# Mixed Charge and Exposed Tryptophan: Notes on Binding a Reverse Transcriptase-like Protein

Our target is a Reverse transcriptase-like protein, and our binder is a 75-residue minibinder. The structures are computed models, and each effect is a model's estimate of interface quality, with no experiment behind it.

Target sequence: MSRRLIVEADGGSRGNPGIAAGGAVVIHPESGLVLTELGVYVGIATNNVAEYRGMIAGLGAAYERDPEASVHVRMDSKLVVEQMSGRWKVKHPDMQVLAREAMTLIAGRDVTFEWVPRSSNSRADAAANESMDSRQSFRRDLDGGRA

Starting binder sequence: QDFPPDQLLSDEEVYQAMERLRADLKAGRITPAQAEARFEAILARFEGGVPRGSKLFWDFYDFFQYLLDDFLDSQ

Co-folded model of the target and the binder:
Amino acid sequence: MSRRLIVEADGGSRGNPGIAAGGAVVIHPESGLVLTELGVYVGIATNNVAEYRGMIAGLGAAYERDPEASVHVRMDSKLVVEQMSGRWKVKHPDMQVLAREAMTLIAGRDVTFEWVPRSSNSRADAAANESMDSRQSFRRDLDGGRA
Amino acid sequence: QDFPPDQLLSDEEVYQAMERLRADLKAGRITPAQAEARFEAILARFEGGVPRGSKLFWDFYDFFQYLLDDFLDSQ
């Protein structure tokens, strides 16, 4: 039986471009427990690059836990959600590369994307900010790494 | 404007207002310059404010820029 996981993802840039990082959390939907917390330091990049990197890292962590998972992705970027849902084209070359990476990762898998307001995405936002502040990527498994 | 002029807007309402801005732009009811002015007016009404240079500002700005670029490409 496939397992359901939630990924909350975010990214930020202190500039645009500027110091940038993605952030993500992997959540067990039944219990609401945060299983994994991730920060992905990107260096100097745009806000959108950071958001895609956070999303890709969160998806990667979810599939590491369960390669057969059904994943629901929550993000507060309407642009990224529309693009990953296939409703909007990805026009910028830098974003086309990242969108292709994400689509390759999820190919043949059950993934859905939902826009959420910023107030409902605070954990992913905090992870991105932590990575920008430290200028380092990090990963914390909050359940001891259990699937 | 899609909402009463004195109403502060939530995140969702800002995006709804921008979707309607997109529709007006595509229908020829407003120009690109008018769309830019409406975008600024929409941001000014967000509850809690939108500091220039913040992540929130860039999320809204990037969304608006996509709408504008998509319109211009279709001309």

The chemical problem is one of close neighbors with opposite demands. The target site has an acidic cluster (D10, E51, D76), basic residues around it (K78, K89, K91, R118), two large aromatics (W88, W115) and a polar patch (N16, N47, N48). A binder must match each charge without placing a like charge beside it, and must also cover the tryptophans.

The starting binder meets this surface with helix 1 and helix 3. It is our first baseline. Each variant below is built on the baseline of the moment, which changes only when a variant is predicted to improve on it. Try to guess each result from the chemistry before reading on.

## 1. D69N

D69 sits on binder helix 3, at the edge of the interface, where it only grazes the target's K91. The replacement keeps the size similar but removes the negative charge.

If we introduce D69N, what we will see is steady binding, according to the prediction. The baseline stays as it was. N69 grazes K91 just as D69 did, so the lost charge probably had little work to do there.

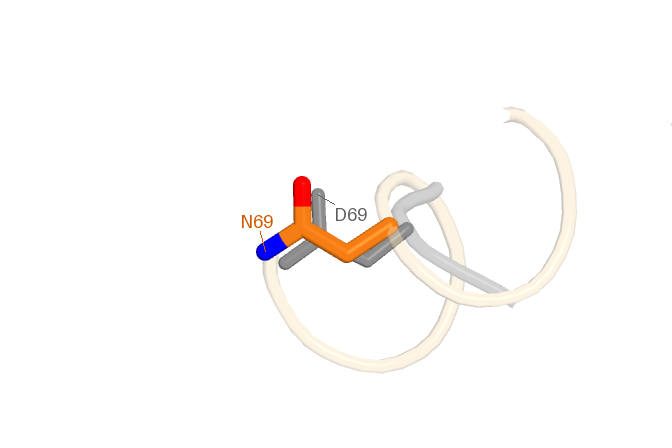
Close-up of D69N, with the old side chain in gray, the new one in orange and target residues in blue; no target residue is close enough to be drawn. Here and below, any dashes link polar atoms that lie close in one sampled model; the description keeps to bonds found in a majority of the models.

## 2. E19D/R22D/F63S/D70L

Two replacements fall on helix 1: E19 has slight contact with target W88, and R22 packs against the same tryptophan. Two fall on helix 3: F63 covers target K78, L79 and W88, while D70 packs on K91 and forms a salt bridge with it.

If the binder undergoes E19D/R22D/F63S/D70L, its complex with the target is predicted to form far less readily. The baseline is kept. The modelled pose is too uncertain to give new contacts. One plausible factor is that serine offers W88 much less nonpolar surface than phenylalanine, but the four changes cannot be separated.

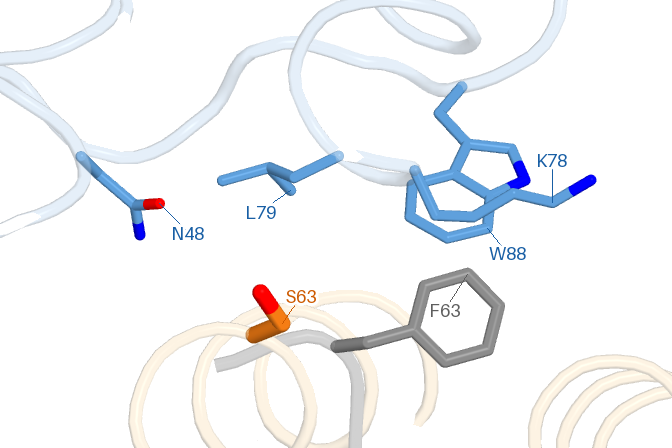
Close-up of F63S, with target residues N48, K78, L79 and W88.

## 3. R22L/D62G/Y66Q/L67V

R22 on helix 1 packs on target W88. The other three are on helix 3. D62 packs on and hydrogen-bonds to target N48. Y66 packs on L79, W88 and K91 and hydrogen-bonds to the backbone of K89. L67 packs on W88.

The R22L/D62G/Y66Q/L67V variant — drop; predicted to bind the target far worse. The baseline does not move. Again the model settles on no dependable pose. Glycine has no side chain with which to reach N48, and glutamine lacks tyrosine's aromatic ring; either loss may contribute.

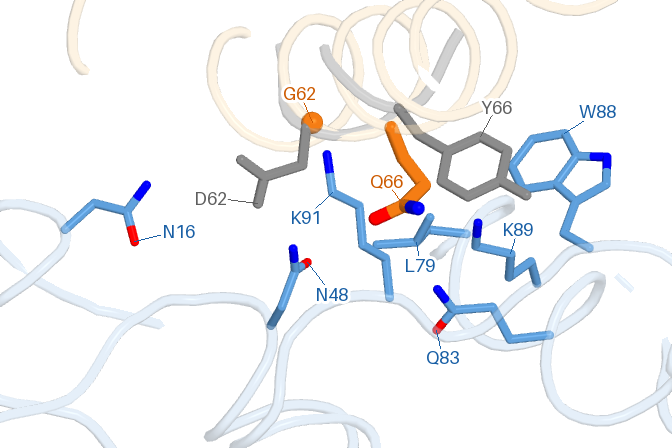
Close-up of Y66Q and D62G, with target residues N16, N48, L79, Q83, W88, K89 and K91.

## 4. D11S/R22V/D62E/D73A

On helix 1, D11 packs on target W115 and P117 and hydrogen-bonds to the backbone of R118, while R22 packs on W88. On helix 3, D62 packs on and hydrogen-bonds to N48, and D73 forms a salt bridge with K91.

Mutant: D11S/R22V/D62E/D73A; predicted classification: affinity-reducing. The earlier baseline remains. The new side chains cannot be placed with confidence. Two acids are lost near basic target residues, which may weaken charge pairing, though the set does not show which change matters.

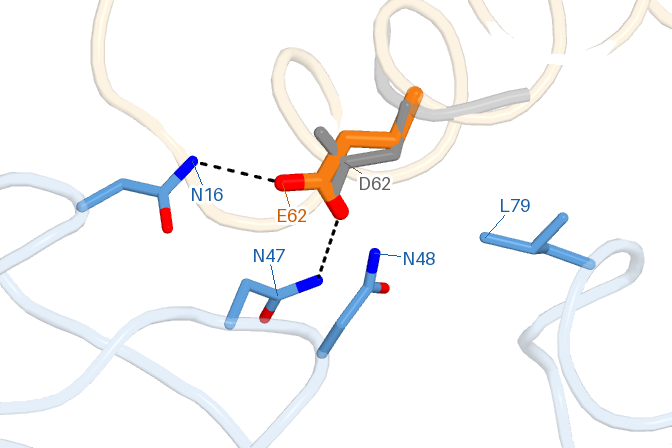
Close-up of D62E, with target residues N16, N47, N48 and L79.

## 5. D11E

Here position 11 is changed alone. D11 packs on target W115 and P117 and hydrogen-bonds to the backbone of R118. Glutamate keeps the negative charge and adds one carbon of length.

Benchmarked against the running best, the D11E variant ranked higher for predicted binding. It becomes the new baseline, so E11 is carried forward. E11 keeps all the old contacts and adds a salt bridge with R118, the likeliest reason for the gain. Elsewhere, binder K55 now packs on target G12, while W58 and D59 give up contacts with N47 and F63 gives up L79.

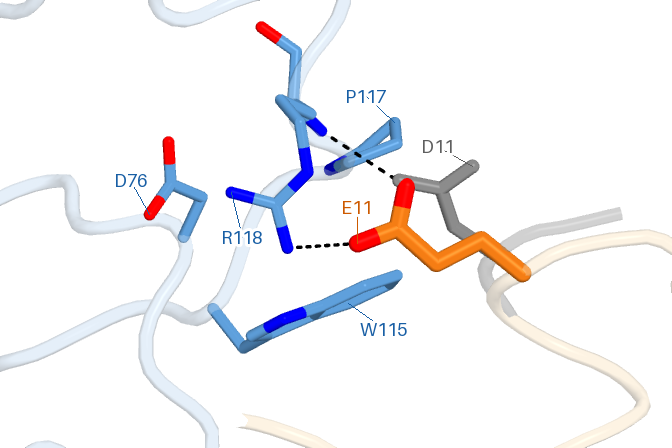
Close-up of D11E, with target residues D76, W115, P117 and R118.

## 6. E11A/K55A/D59E/D73G

E11 has the contacts just described. On helix 3, K55 forms salt bridges with the target's acidic trio, D10, E51 and D76, and packs on G12, though it also lies near the like-charged R118. D59 pairs with R118 but sits close to the like-charged E51 and D76. D73 forms a salt bridge with K91.

If we introduce E11A/K55A/D59E/D73G, what we will see is much looser binding, by the model's estimate. The baseline holds. No trustworthy contacts emerge for the new residues. Losing K55's positive charge would leave the acidic trio without its partner, a reasonable suspect among four.

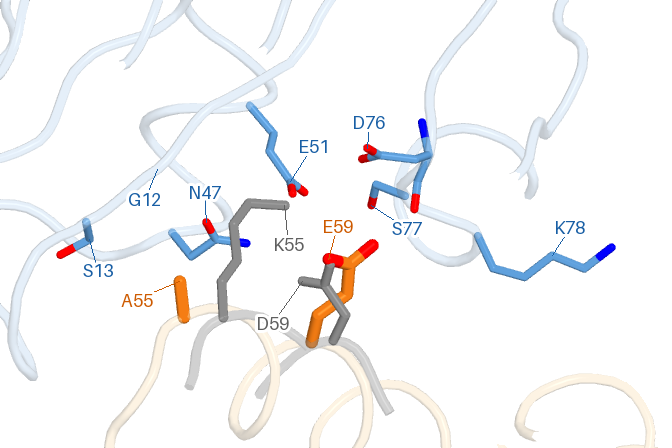
Close-up of K55A and D59E, with target residues G12, S13, N47, E51, D76, S77 and K78.

## 7. D62R

D62, on helix 3, hydrogen-bonds to target N48. Arginine reverses the charge and is much longer.

If the binder undergoes D62R, its complex with the target is expected to form less readily. The baseline is unchanged. Yet R62 keeps the hydrogen bond to N48, packs on that residue and gains a salt bridge with target E51. The contacts do not explain the loss.

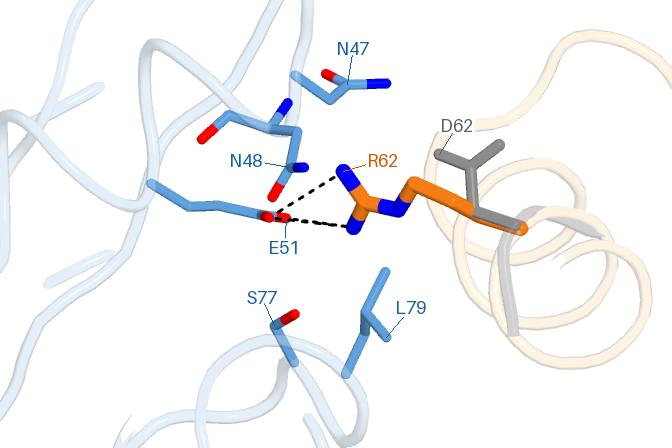
Close-up of D62R, with target residues N47, N48, E51, S77 and L79.

## 8. K55G

This variant tests position 55 by itself. K55 bridges target D10, E51 and D76 and packs on G12, with R118 nearby. Glycine removes the whole side chain.

The K55G variant — drop; predicted to bind the target worse. The baseline keeps its lysine. The backbone of G55 hydrogen-bonds to target R118, and binder W58 and D59 regain contacts with N47. These gains apparently do not make up for a missing positive charge beside three acids.

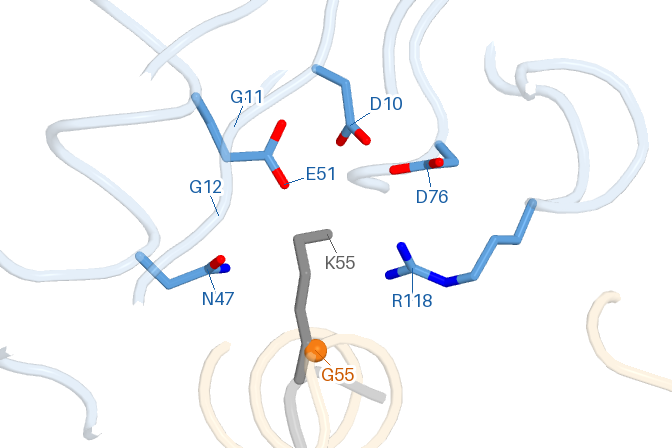
Close-up of K55G, with target residues D10, G11, G12, N47, E51, D76 and R118.

## 9. E11W/R22K/Y66W/D73E

On helix 1, E11 packs on target W115 and P117, hydrogen-bonds to the backbone of R118 and forms a salt bridge with that residue; R22 packs on W88. On helix 3, Y66 packs on L79, W88, K89 and K91 and hydrogen-bonds to the backbone of K89, while D73 pairs with K91.

Mutant: E11W/R22K/Y66W/D73E; predicted classification: strongly affinity-reducing. The baseline stands. The model offers no reliable placement for the new side chains. Tryptophan at 11 has no negative charge to pair with R118, which may be part of the cost.

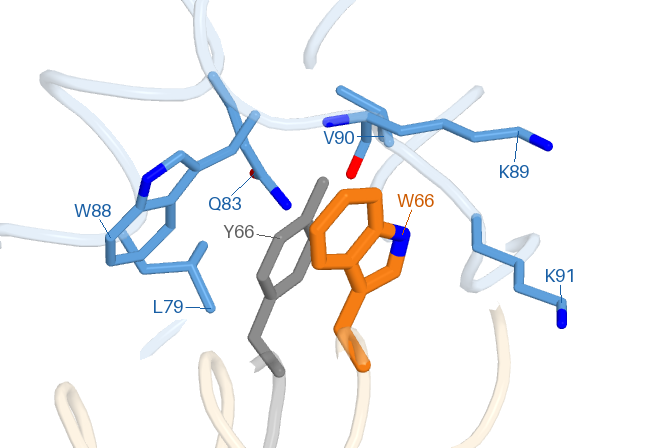
Close-up of Y66W, with target residues L79, Q83, W88, K89, V90 and K91.

## 10. M18I/R22L/Y66Q/L67V

M18, on helix 1, has no lasting contact with the target. R22 and L67 both pack on W88. Y66 packs on L79, W88, K89 and K91 and hydrogen-bonds to the backbone of K89.

Benchmarked against the running best, the M18I/R22L/Y66Q/L67V variant ranked lower for predicted binding. The baseline is retained. This time the contacts can be read. I18 and L22 have no stable target contact, V67 still packs on W88, and Q66 keeps only L79. Binder E19 gains a salt bridge with target K78. The lost aromatic ring at 66 is a likely contributor, though not an isolated one.

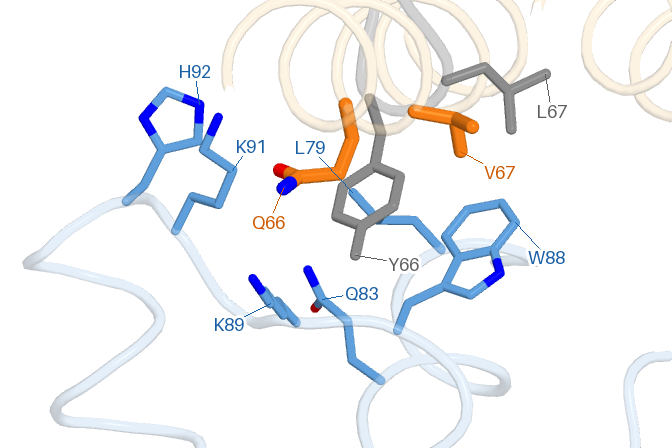
Close-up of Y66Q and L67V, with target residues L79, Q83, W88, K89, K91 and H92.

## 11. E12F/E19K/R22H/L67I

E12, on helix 1, packs on target W115. E19 only brushes K78, and R22 packs on W88. On helix 3, L67 packs on W88.

If we introduce E12F/E19K/R22H/L67I, what we will see is far looser binding, as modelled. The baseline carries on. F12 still packs on W115, but K19, H22 and I67 hold no steady target contact, and Y66 loses K91. Binder W58, D59 and D62 gain contacts with the target's N47 or N48. Weaker cover of W88 may be to blame, with the individual shares unknown.

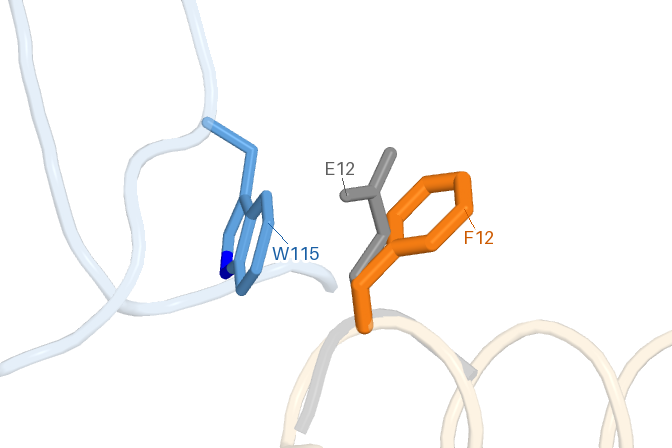
Close-up of E12F, with target residue W115.

## 12. D70E

D70, on helix 3, forms a salt bridge with target K91. Glutamate has the same charge on a longer side chain.

If the binder undergoes D70E, its complex with the target is predicted to form as readily. The baseline keeps D70. E70 hardly meets K91, while binder K55 now packs on target E51. The salt bridge at 70 therefore seems dispensable, or its loss is offset elsewhere.

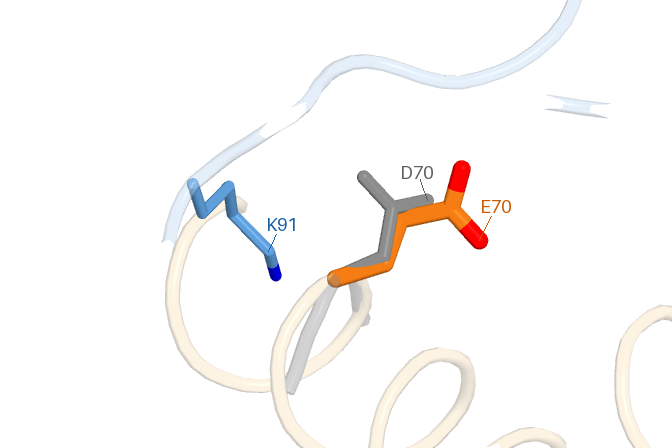
Close-up of D70E, with target residue K91.

## 13. Y15W/R22W/D59H/F63Y

On helix 1, Y15 packs on target K78 and W115, and R22 on W88. On helix 3, D59 pairs with R118 while sitting near the like-charged E51 and D76, and F63 packs on K78 and W88.

The Y15W/R22W/D59H/F63Y variant — drop; predicted to bind the target far worse. The baseline survives. W15 and Y63 keep their predecessors' contacts, while W22 finds no stable one. H59 packs on E51, D76 and S77 and hydrogen-bonds to E51 and to the backbone of D76. Binder E19 gains a salt bridge with K78, and K55 loses G12. So large a drop is not explained by these contacts.

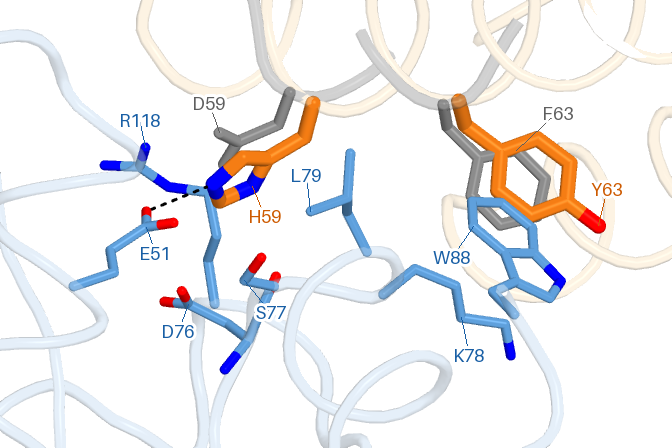
Close-up of D59H and F63Y, with target residues E51, D76, S77, K78, L79, W88 and R118.

## 14. A41E/F63Y/D69E/L72R

A41 on helix 2 and L72 on helix 3 have no steady target contact. D69 only grazes K91. F63 packs on target K78 and W88, and its replacement adds a hydroxyl to the ring.

Mutant: A41E/F63Y/D69E/L72R; predicted classification: affinity-enhancing. All four replacements enter the new baseline. Y63 still packs on K78 and W88, E69 still grazes K91, and E41 and R72 remain without steady contact. The listed contacts are the same as before, so they neither explain the gain nor assign it to one replacement.

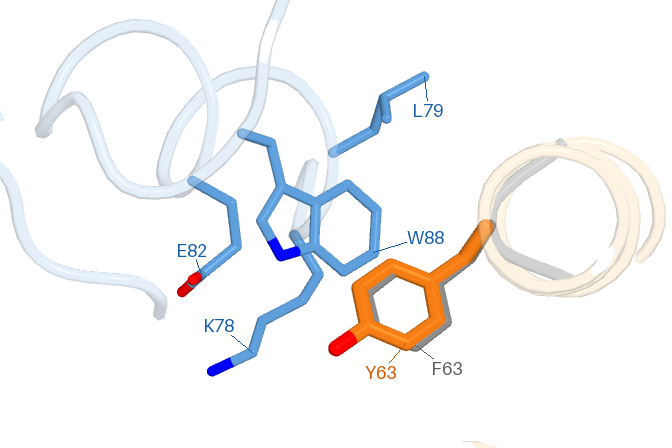
Close-up of F63Y, with target residues K78, L79, E82 and W88.

## 15. Y15A/E19A/L56R/Y63V

On helix 1, Y15 packs on target K78 and W115, and E19 barely reaches W88. On helix 3, L56 packs on R118, and Y63 on K78 and W88.

Benchmarked against the running best, the Y15A/E19A/L56R/Y63V variant ranked far lower for predicted binding. The baseline keeps all four residues. No pose is firm enough to supply new contacts. The set removes two aromatic rings that cover the target, a probable but unseparated cause.

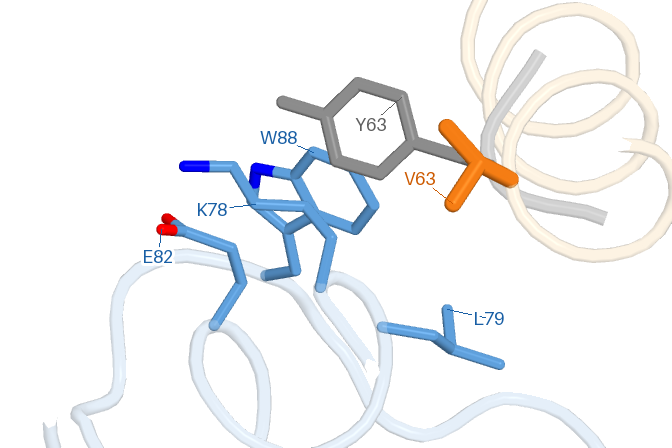
Close-up of Y63V, with target residues K78, L79, E82 and W88.

## 16. R22W

R22, on helix 1, now has only marginal contact with target W88. Tryptophan swaps its charge for a large aromatic surface.

If we introduce R22W, what we will see is steady binding, on the model's reckoning. The baseline retains R22. W22 packs on W88, and binder Y63 gains packing on L79 and a hydrogen bond to W88. Extra aromatic contact here appears to add little overall.

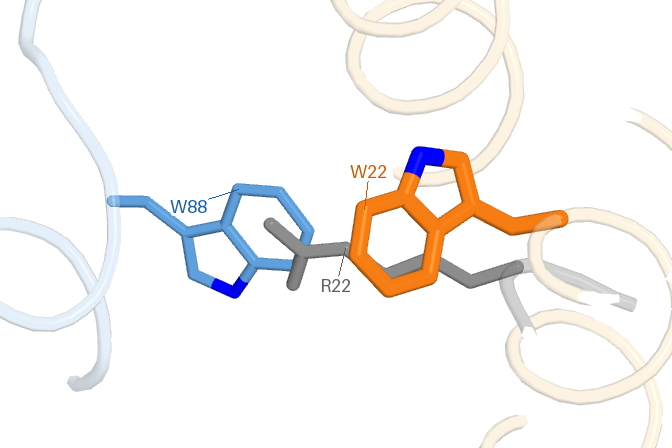
Close-up of R22W, with target residue W88.

## 17. R22M

The same position is tried with methionine, which is uncharged and flexible. R22 again starts from marginal contact with target W88.

If the binder undergoes R22M, its complex with the target is predicted to form as readily. The baseline is not replaced. M22 makes no steady target contact, and binder K55 now packs on G11. With so little contact to lose, position 22 probably has limited influence here.

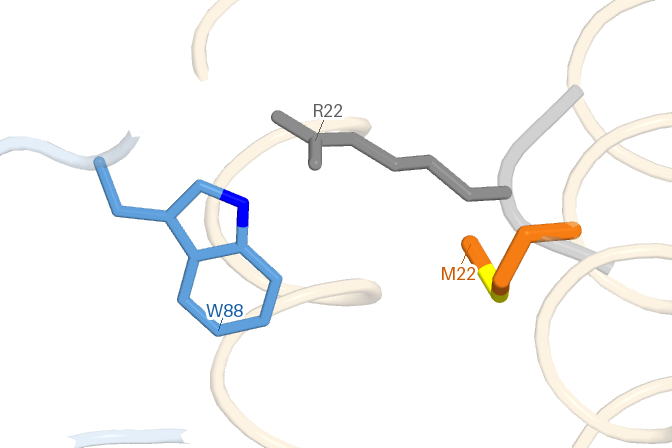
Close-up of R22M, with target residue W88.

## The overall best

The best design is the baseline set by A41E/F63Y/D69E/L72R, which also carries D11E. It is predicted to bind far better than the starting binder, and its modelled interface is confident.

Final binder sequence: QDFPPDQLLSEEEVYQAMERLRADLKAGRITPAQAEARFEEILARFEGGVPRGSKLFWDFYDYFQYLLEDFRDSQ

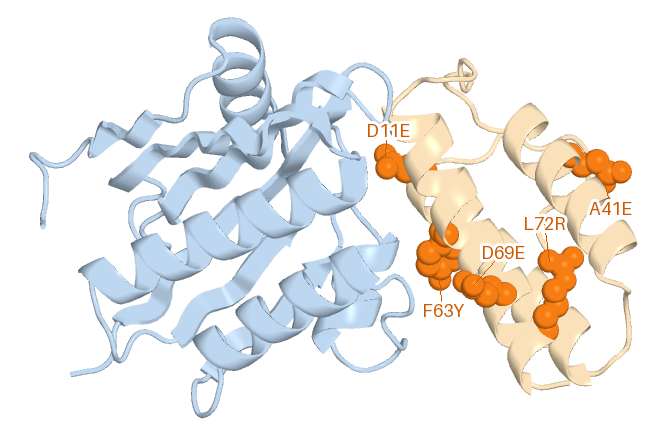
The whole final complex, with the target in pale blue, the binder in pale orange and the side chains that differ from the start shown as orange spheres.

## What this target wants from a binder

The clearest lesson is at position 55. The predictions favor a lysine facing the target's D10, E51 and D76; glycine alone lowers the predicted binding, and alanine appears in a set that fares far worse.

At position 11, they favor an acid near R118, with glutamate ahead of aspartate. Sets with serine, alanine or tryptophan there all do worse. The salt bridge with R118 is a tentative explanation, since the final model shows E11 hydrogen-bonding to that residue's backbone but no longer lists the bridge.

Around W88 and W115, the predictions favor keeping the aromatic residues Y15, Y63 and Y66, along with L67. Position 63 accepts tyrosine within an improved set, while serine and valine appear only in failing ones. Evidence for the other three comes solely from combined changes, as it does for keeping E12, L56, D59 and D73.

Position 62 favors aspartate over arginine, for reasons the contacts do not reveal. Positions 22, 69 and 70 are more forgiving: R22W, R22M, D69N and D70E each leave the prediction about level.

What to avoid, then, is stripping the positive charge from 55, the negative charge from 11, or the aromatic cover from the tryptophans. Be wary, too, of counting contacts: D62R and the set containing D59H both gain some and still fall in the predictions.